The nanobody covers a surface of Pseudomonas Immunity protein 41 made of a largely hydrophobic helical face, a nearby loop, and a short strand near the end of the chain that offers backbone hydrogen bonds. All structures and binding outcomes here are computed predictions, not measurements.

The target sequence is: MDPHAVIARNFVGGEAYEDASFIGRLHEAGLWDREEYWLLEWALYLIATETSFSQALSHRVFEIFSYSSLLFGCHFDRKDRFKIRNLKRKQIYDFRERFHMVFEGFFAGKMPTPARFDEPNPWLVGGT

The starting nanobody is: EVQLLESGGGLVQPGGSLRLSCAASGFTFDDFGMSWVRQAPGKGPEWVSGIFDDVQTKYYADSVKGRFTISRDNSKNTLYLQMNSLRAEDTAVYYCARLSKVGGFIFIDYRGQGTLVTVSS

Folding the sequences together gives this model.
Amino acid sequence: MDPHAVIARNFVGGEAYEDASFIGRLHEAGLWDREEYWLLEWALYLIATETSFSQALSHRVFEIFSYSSLLFGCHFDRKDRFKIRNLKRKQIYDFRERFHMVFEGFFAGKMPTPARFDEPNPWLVGGT
Amino acid sequence: EVQLLESGGGLVQPGGSLRLSCAASGFTFDDFGMSWVRQAPGKGPEWVSGIFDDVQTKYYADSVKGRFTISRDNSKNTLYLQMNSLRAEDTAVYYCARLSKVGGFIFIDYRGQGTLVTVSS
Repeated sequence: MDPHAVIARNFVGGEAYEDASFIGRLHEAGLWDREEYWLLEWALYLIATETSFSQALSHRVFEIFSYSSLLFGCHFDRKDRFKIRNLKRKQIYDFRERFHMVFEGFFAGKMPTPARFDEPNPWLVGGT
Repeated sequence: EVQLLESGGGLVQPGGSLRLSCAASGFTFDDFGMSWVRQAPGKGPEWVSGIFDDVQTKYYADSVKGRFTISRDNSKNTLYLQMNSLRAEDTAVYYCARLSKVGGFIFIDYRGQGTLVTVSS
């Protein structure tokens, strides 16, 4: 499992972009793919343990965050056709908060402890 | 090269029992925590159970507590999952997984190809 490959497959502007990625499934089908989300989150936690990242990596991670945030906005807009079709309302709120905390932690250099989330990531067992 | 090979899957009736094994090679088994992750057809992966390298510290998902028992035999480099009182919702591919501690977090860094467990009448 390569965390950098996971970032690359979720970056729409890149050659490694995949329709089956978290971003691809969310954008194209309105599906919050839990397996792909857990891999994306796992990748962020693991990359955050590295001493430095390239500006290109930071740009790719920001684009994933920015685009997902836009799609959350589209979902809550009654006039927008985009909907996240496979989650209940509570799950959408829970994942939006979690998604924001994880990405904010990545850029701030301090990841949230996994224990603060109700739904565990199956690839990330614990830590502070 | 790290290798994890699961075995013991099969077809079983509801209420039945099954014992999964995972043969580990290519690393010092005693130095790593181990875990089981399952993936039901058409669903995302679910963490099932973990056991630390001290052999005594064990964790279970709420969905399997009281029914599943994780264990390891360090002399045989083997991880086990005893599954009792099986239900239809336990139908999944079960993956053996190695735990690694990096930067204060605990990650799954290797998994096997999995073994299929089918619970059906």

Numbering runs sequentially along each chain, not by an antibody scheme. At the start, the binder's CDR3 loop lies along the target's W123 to T128, making backbone hydrogen bonds through its own G104, I106 and I108. Binder F105 and F107 rest against the helical face, while framework residues gather around target E35, P122 and W123. Every edit is to the binder, and each variant is built on and compared with the baseline, the best design so far.

What's the likely effect of F107→W? A large loss in predicted binding. The phenylalanine sits in CDR3 among target Y45, L46, T49 and L124, and with tryptophan there the nanobody cannot be placed reliably. The larger ring system probably does not fit this space.

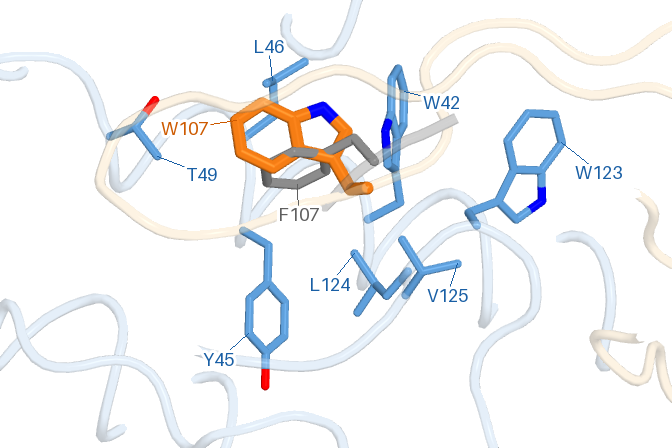
F107→W is shown near target Y45, L46, T49 and L124, with the old side chain gray, the new one orange and target residues blue. Only one of the repeated predictions is pictured each time, with dashes for its possible hydrogen bonds; the text follows the consensus of the predictions, so the two can differ.

Does I108→L improve complementarity with the target? No, predicted binding is about the same, and the baseline stays. Both CDR3 residues lie against target W123 and hydrogen-bond to W42 and W123 through the backbone, which an isomeric side chain need not disturb. Binder I106 loses contact with target G126 at no evident cost.

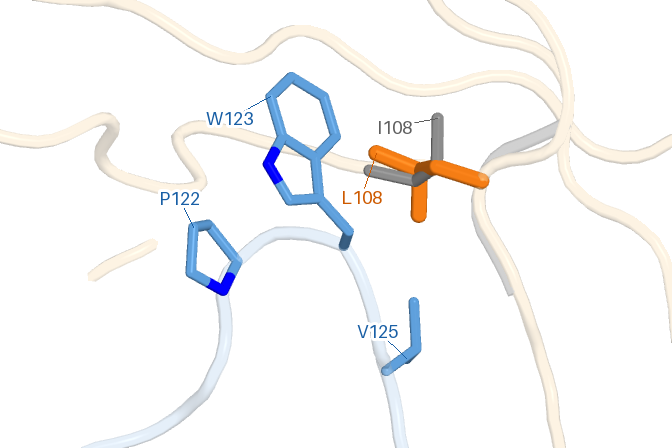
I108→L is shown beside target P122, W123 and V125.

Which direction does the predicted affinity move with I108→V? Upward, and this variant becomes the baseline. Valine keeps the same backbone bonds and the contact with target W123, while framework P45 gains a contact with target W38. A smaller side chain that still favors an extended backbone may let the surfaces settle closer.

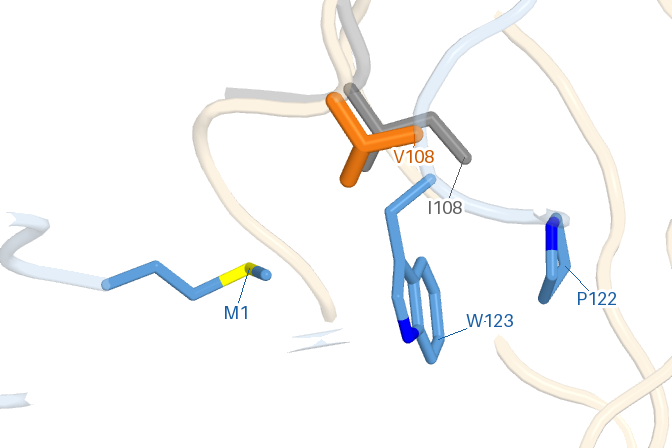
I108→V is shown beside target M1, P122 and W123.

What binding outcome is expected of G103→L + F107→L relative to the baseline? Likely severely impaired. In the baseline's CDR3, G103 just grazes target T49, and F107 nestles among target W42, Y45, L46, T49 and L124. The variant has no dependable bound arrangement. Lost glycine flexibility or lost aromatic packing could be responsible, but the pair cannot separate them.

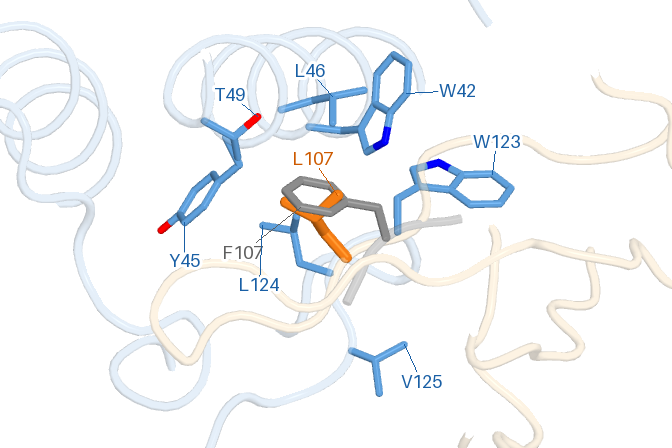
F107→L is shown among target W42, Y45, L46, T49 and L124.

What's the likely effect of F105→L + I106→E? A loss in predicted binding. Binder F105 lies against target Y45, M111 and P114, while binder I106 pairs its backbone with target V125 and G126 and leans on V125. The variant's placement is uncertain. Shrinking the aromatic residue or putting a carboxylate beside a valine might each weaken hydrophobic packing.

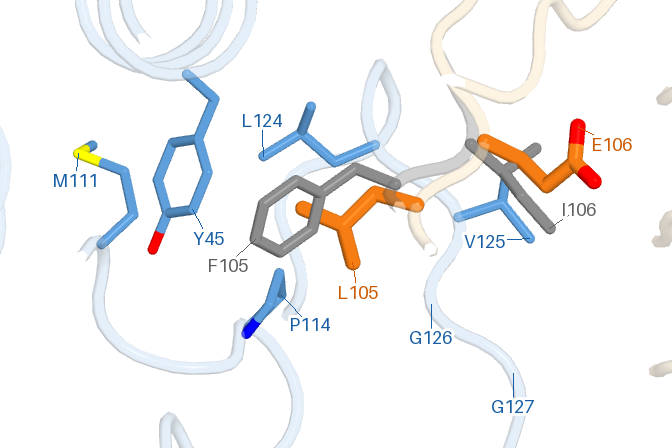
F105→L + I106→E is shown near target Y45, M111, P114 and V125.

Does L99→Y improve the fit at the interface? No, modelled binding is essentially unchanged, and leucine stays. At the base of CDR3, L99 touches target V125, whereas tyrosine finds no lasting partner. That leucine contact seems to contribute little in this baseline.

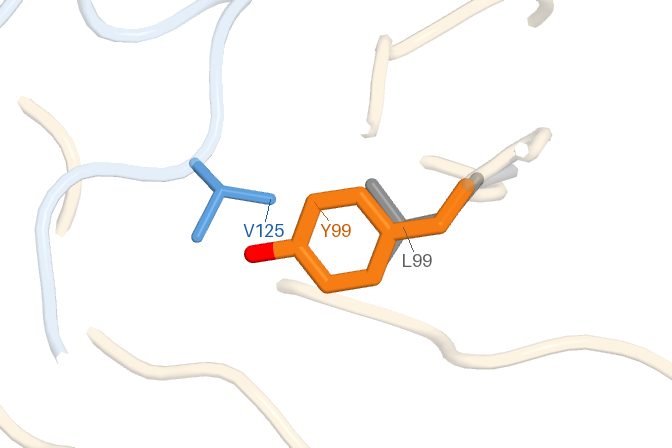
L99→Y is shown beside target V125.

Which direction does the predicted affinity move with F105→W + D109→N? Downward. Tryptophan keeps target Y45 and P114 but trades M111 for T113 and G127. Binder residue 109, near the end of CDR3, only brushes target M1 either way. The altered ring packing or the lost negative charge could explain the drop.

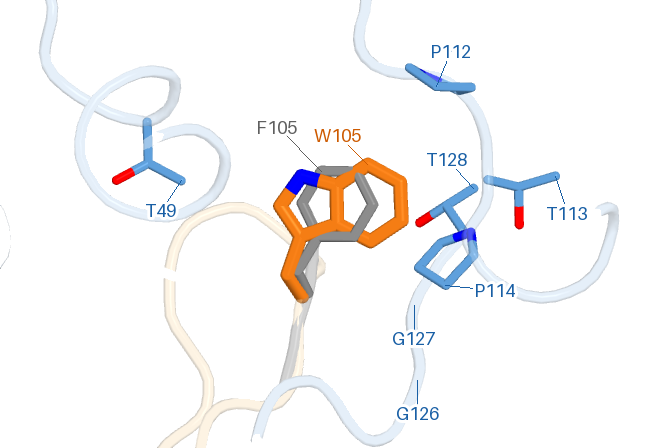
F105→W is shown near target T113, P114 and G127.

How is G103→M expected to bind relative to the baseline? Likely far more weakly. Glycine scarcely reaches target T49, yet methionine leaves the nanobody without a reliable placement, so lost contacts do not explain the result. The loop may need a turn that glycine makes easily, or may lack room for a side chain, either of which would also fit the variant containing G103→L.

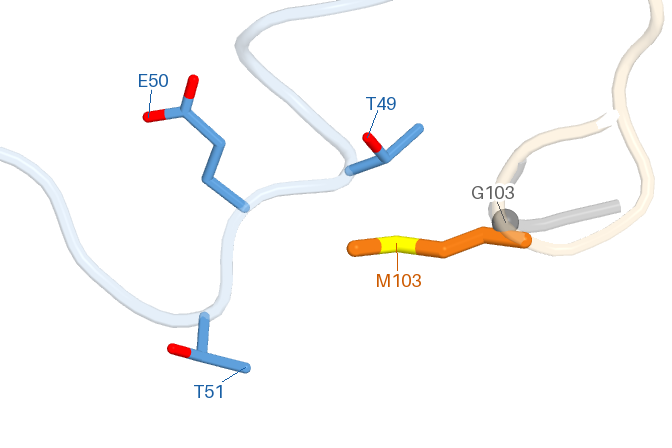
G103→M is laid onto the earlier design's pose near target T49, E50 and T51.

What's the likely effect of D109→E? A loss in predicted binding. Aspartate only skims target M1, while the longer glutamate keeps the charge and reaches target L46. The added contact does not account for the loss, though a carboxylate may be a poor neighbor for leucine.

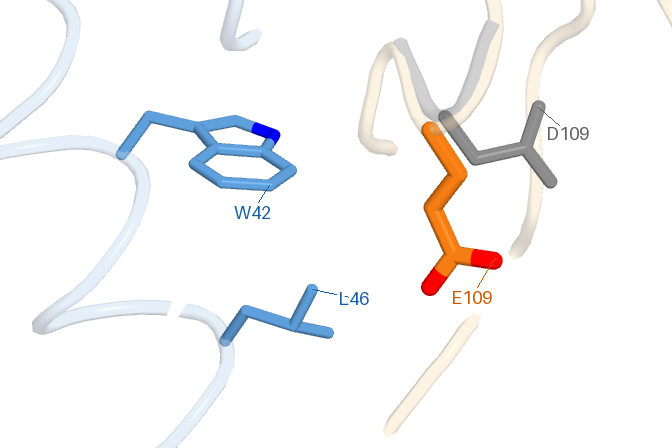
D109→E is shown near target W42 and L46.

Does F107→Y improve complementarity with the target? No, predicted binding worsens sharply. Phenylalanine occupies the mostly nonpolar site formed by target W42, Y45, L46, T49 and L124, and one added hydroxyl leaves no trustworthy complex. Together with F107→W, this suggests little room for anything larger than phenylalanine.

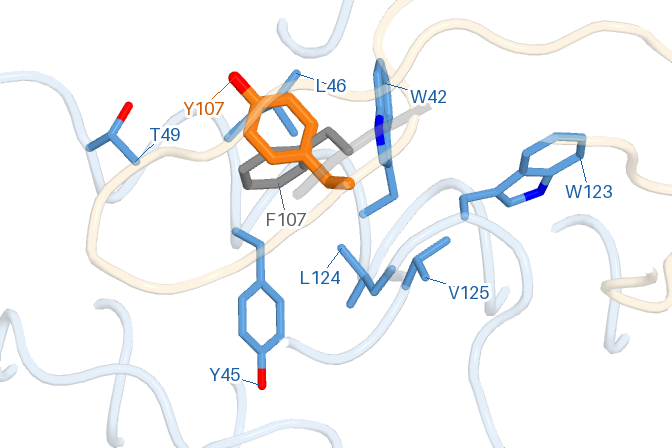
F107→Y is shown among target W42, Y45, L46, T49 and L124.

Which direction does the computed affinity move with G104→R? Upward, and arginine joins the baseline. This CDR3 position keeps its backbone bond with target T128, while the new side chain lies along T128 and hydrogen-bonds to the backbones of target M111 and T128. Arginine is a long donor well suited to exposed carbonyls, which plausibly outweighs the lost packing between binder I106 and target V125.

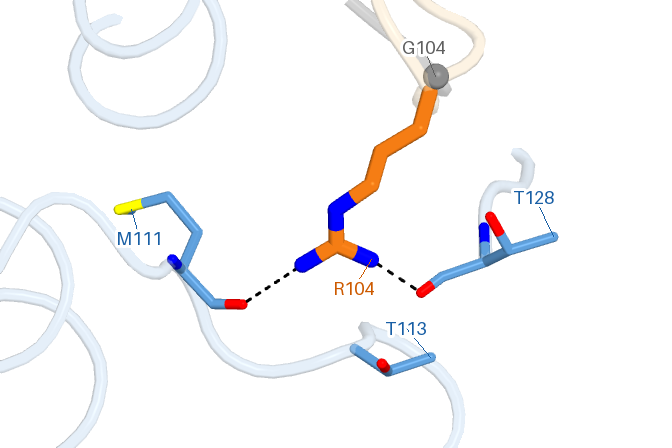
G104→R is shown near target M111, T113 and T128.

What binding outcome is expected of S100→K + R104→F + I106→Y + V108→I? Likely greatly impaired relative to the baseline. Binder S100 has no regular partner, but R104, I106 and V108 all hydrogen-bond to the target's terminal stretch. The variant cannot be positioned with confidence. It removes arginine's donors, adds bulky rings and reverses the earlier valine gain, so no single edit can be blamed.

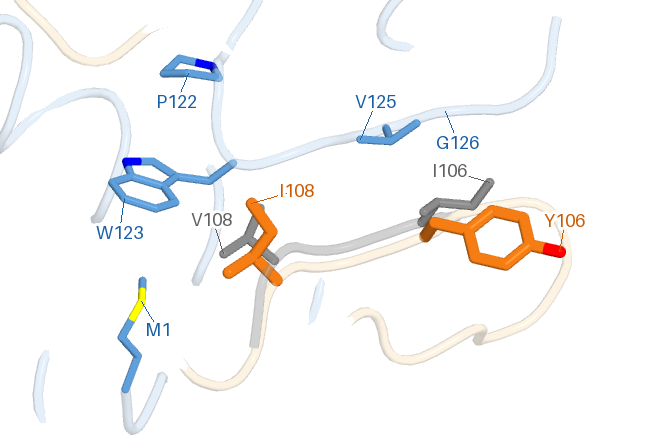
I106→Y and V108→I are shown near target P122, W123, V125 and G126.

What's the likely effect of V102→E + R104→F + F107→W + V108→I? A large loss in predicted binding. Binder V102 and F107 share target L46 and T49, while binder R104 and V108 hold target T128 and W123 respectively. No convincing complex forms after the edits. F107→W is very damaging alone in the starting design and may suffice here, leaving the other effects unknown.

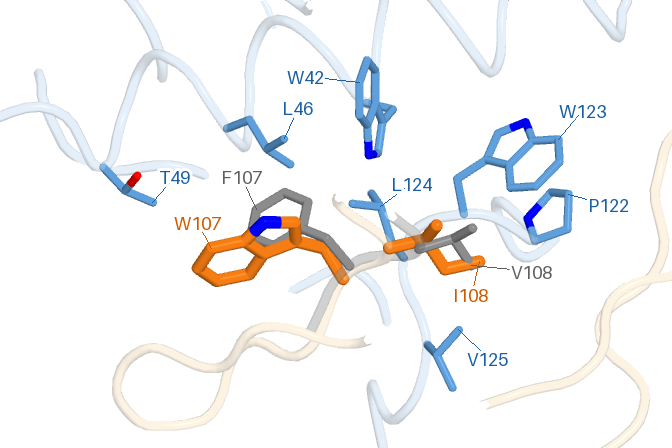
F107→W and V108→I are shown near target W42, L46, T49 and W123.

Does L99→Y + R104→G + I106→R + F107→V improve complementarity with the target? Yes, predicted binding improves, and all four edits enter the baseline. The nanobody shifts, and Y99, where leucine simply touched target V125, hydrogen-bonds to the backbones of target P122 and V125 and contacts V125 and G126. Binder G104 gives up arginine's bonds, R106 loses isoleucine's backbone pairing and only skirts the strand, and V107 keeps target L46 and L124 but not Y45 or T49.

In the framework, P45 moves from target E35 to M1 and L39, V37 leaves target P122, and Q39 loses its bond to target E35, which now lies near the like-charged binder E46. With so many losses, the contacts do not readily explain the gain. Since L99→Y alone is neutral earlier, the edits probably act together through the new orientation.

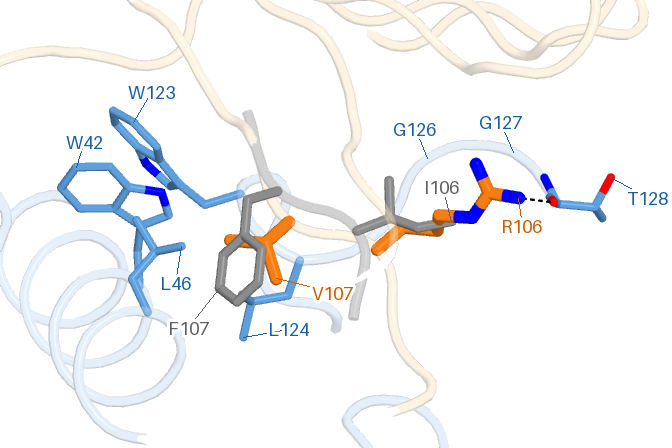
I106→R and F107→V are shown near target L46, W123, L124 and G126.

Which direction does the predicted affinity move with S100→K + V102→A? Upward, and both CDR3 edits are carried forward. Where serine has no stable partner, lysine lies against target T49 and hydrogen-bonds to it, while alanine largely gives up valine's contact there. The smaller residue may make room for the longer one, though neither edit is isolated. The nanobody shifts again: framework Q39 regains its bond to target E35, P45 returns from target M1 and L39 to E35 and P122, and binder E46 no longer crowds that glutamate.

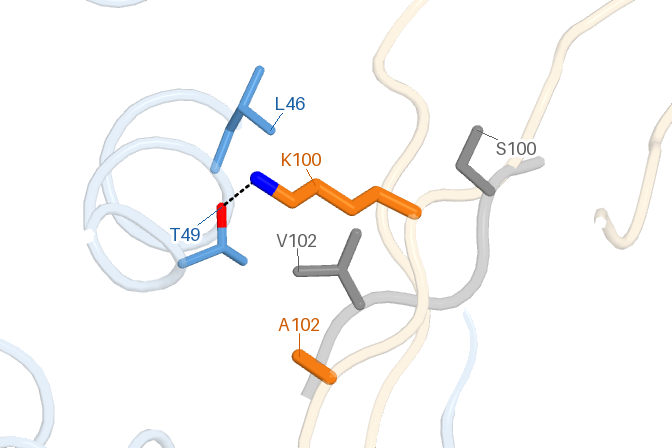
S100→K + V102→A is shown beside target L46 and T49.

How is Y59→R expected to bind relative to the baseline? Likely better, and it becomes the new baseline. Tyrosine at this CDR2 position makes no consistent contact, but arginine hydrogen-bonds to the backbone of target G126. Binder F52 also meets target V125, while binder F105 loses a backbone bond with target G127. A long donor appears to bring CDR2 into the grip on the strand.

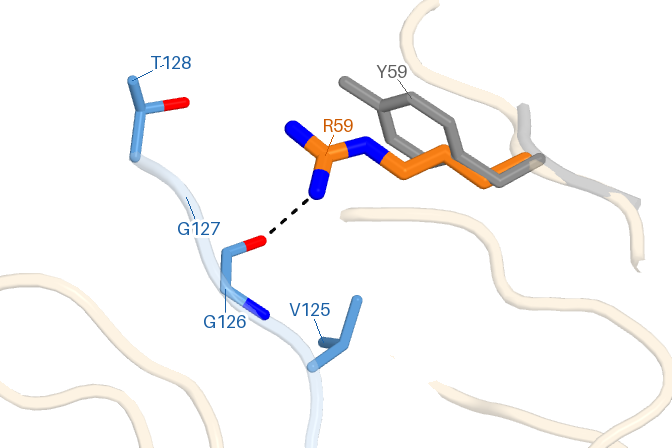
Y59→R is shown near target V125, G126, G127 and T128.

What's the likely effect of R59→Y + K101→D? A loss in predicted binding. R59 and CDR3's K101 donate hydrogen bonds to the backbones of target G126 and T128 respectively, and neither replacement holds a contact. Binder F52 also leaves target V125, and binder R106 loses a bond to target T128. Undoing the previous gain probably contributes, and aspartate cannot replace lysine as a donor.

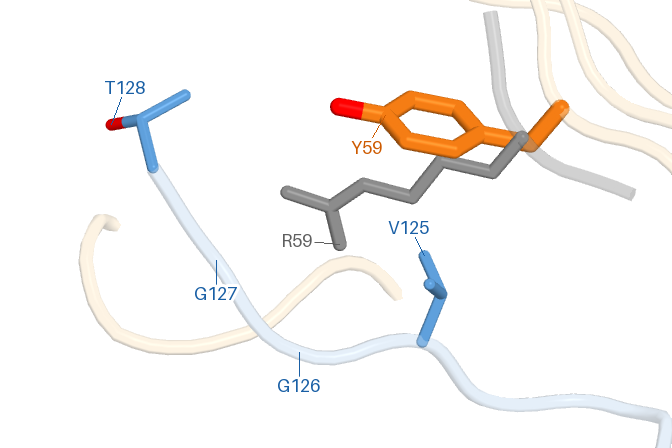
R59→Y is shown near target V125, G126, G127 and T128.

Does G104→L improve the fit at the interface? No, predicted binding worsens, and glycine stays. Both residues hydrogen-bond through their backbone to target T113 and G127, so the contacts leave the loss unexplained. Arginine helps here in the earlier orientation, so glycine is not always required; leucine may simply add bulk without offering a side-chain bond.

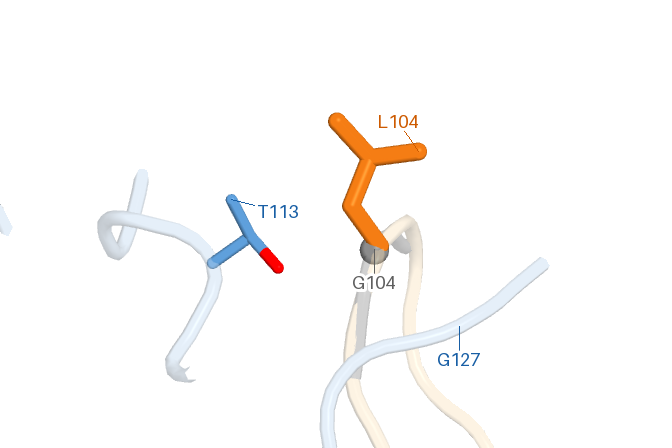
G104→L is shown beside target T113 and G127.

The best design overall is the baseline reached with Y59→R. Relative to the start it carries Y59→R + L99→Y + S100→K + V102→A + I106→R + F107→V + I108→V. It is predicted to bind far better, with a confidently modelled interface.

Its sequence is: EVQLLESGGGLVQPGGSLRLSCAASGFTFDDFGMSWVRQAPGKGPEWVSGIFDDVQTKRYADSVKGRFTISRDNSKNTLYLQMNSLRAEDTAVYYCARYKKAGGFRVVDYRGQGTLVTVSS

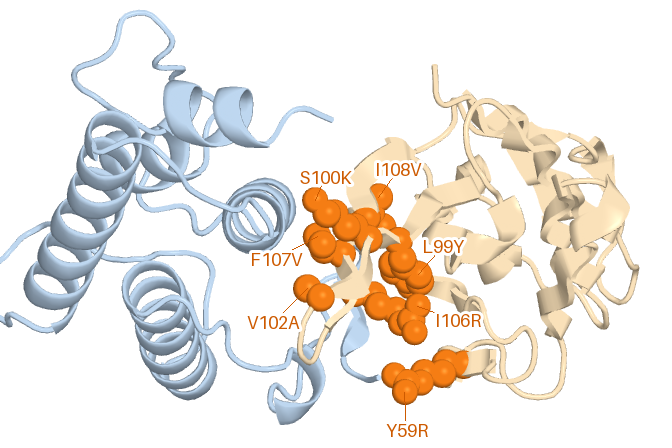
The whole final complex is shown with the target pale blue, the binder pale orange and the side chains that differ from the start as orange spheres.

Against this target, the predictions favor a CDR3 whose backbone pairs with the terminal stretch: binder positions 108, 106 and 104 meet target W123, V125 and G127. Valine is the preferred residue tested at 108. Around that pairing they favor long hydrogen-bond donors, with binder R59 reaching target G126, binder K101 and R106 reaching target T128, and binder K100, alongside a small A102, reaching target T49.

Hydrophobic packing completes the favored interface. Binder F105 covers target Y45, M111 and P114, a compact V107 meets target Y45, L46 and L124, and the aromatic F52 and Y99 contact target V125. Framework V37, P45 and W47 enclose target P122 and W123, while framework Q39 bonds to target E35. The gains involving binder 99, 100, 102, 106 and 107 come only in combinations, so those edits are best kept together.

The predictions argue against anything larger than phenylalanine at binder 107, a bulky replacement for G103, leucine at 104 and glutamate at 109. Variants that replace F105 or put an acid at 101, 102 or 106 also fare worse, though always alongside other edits.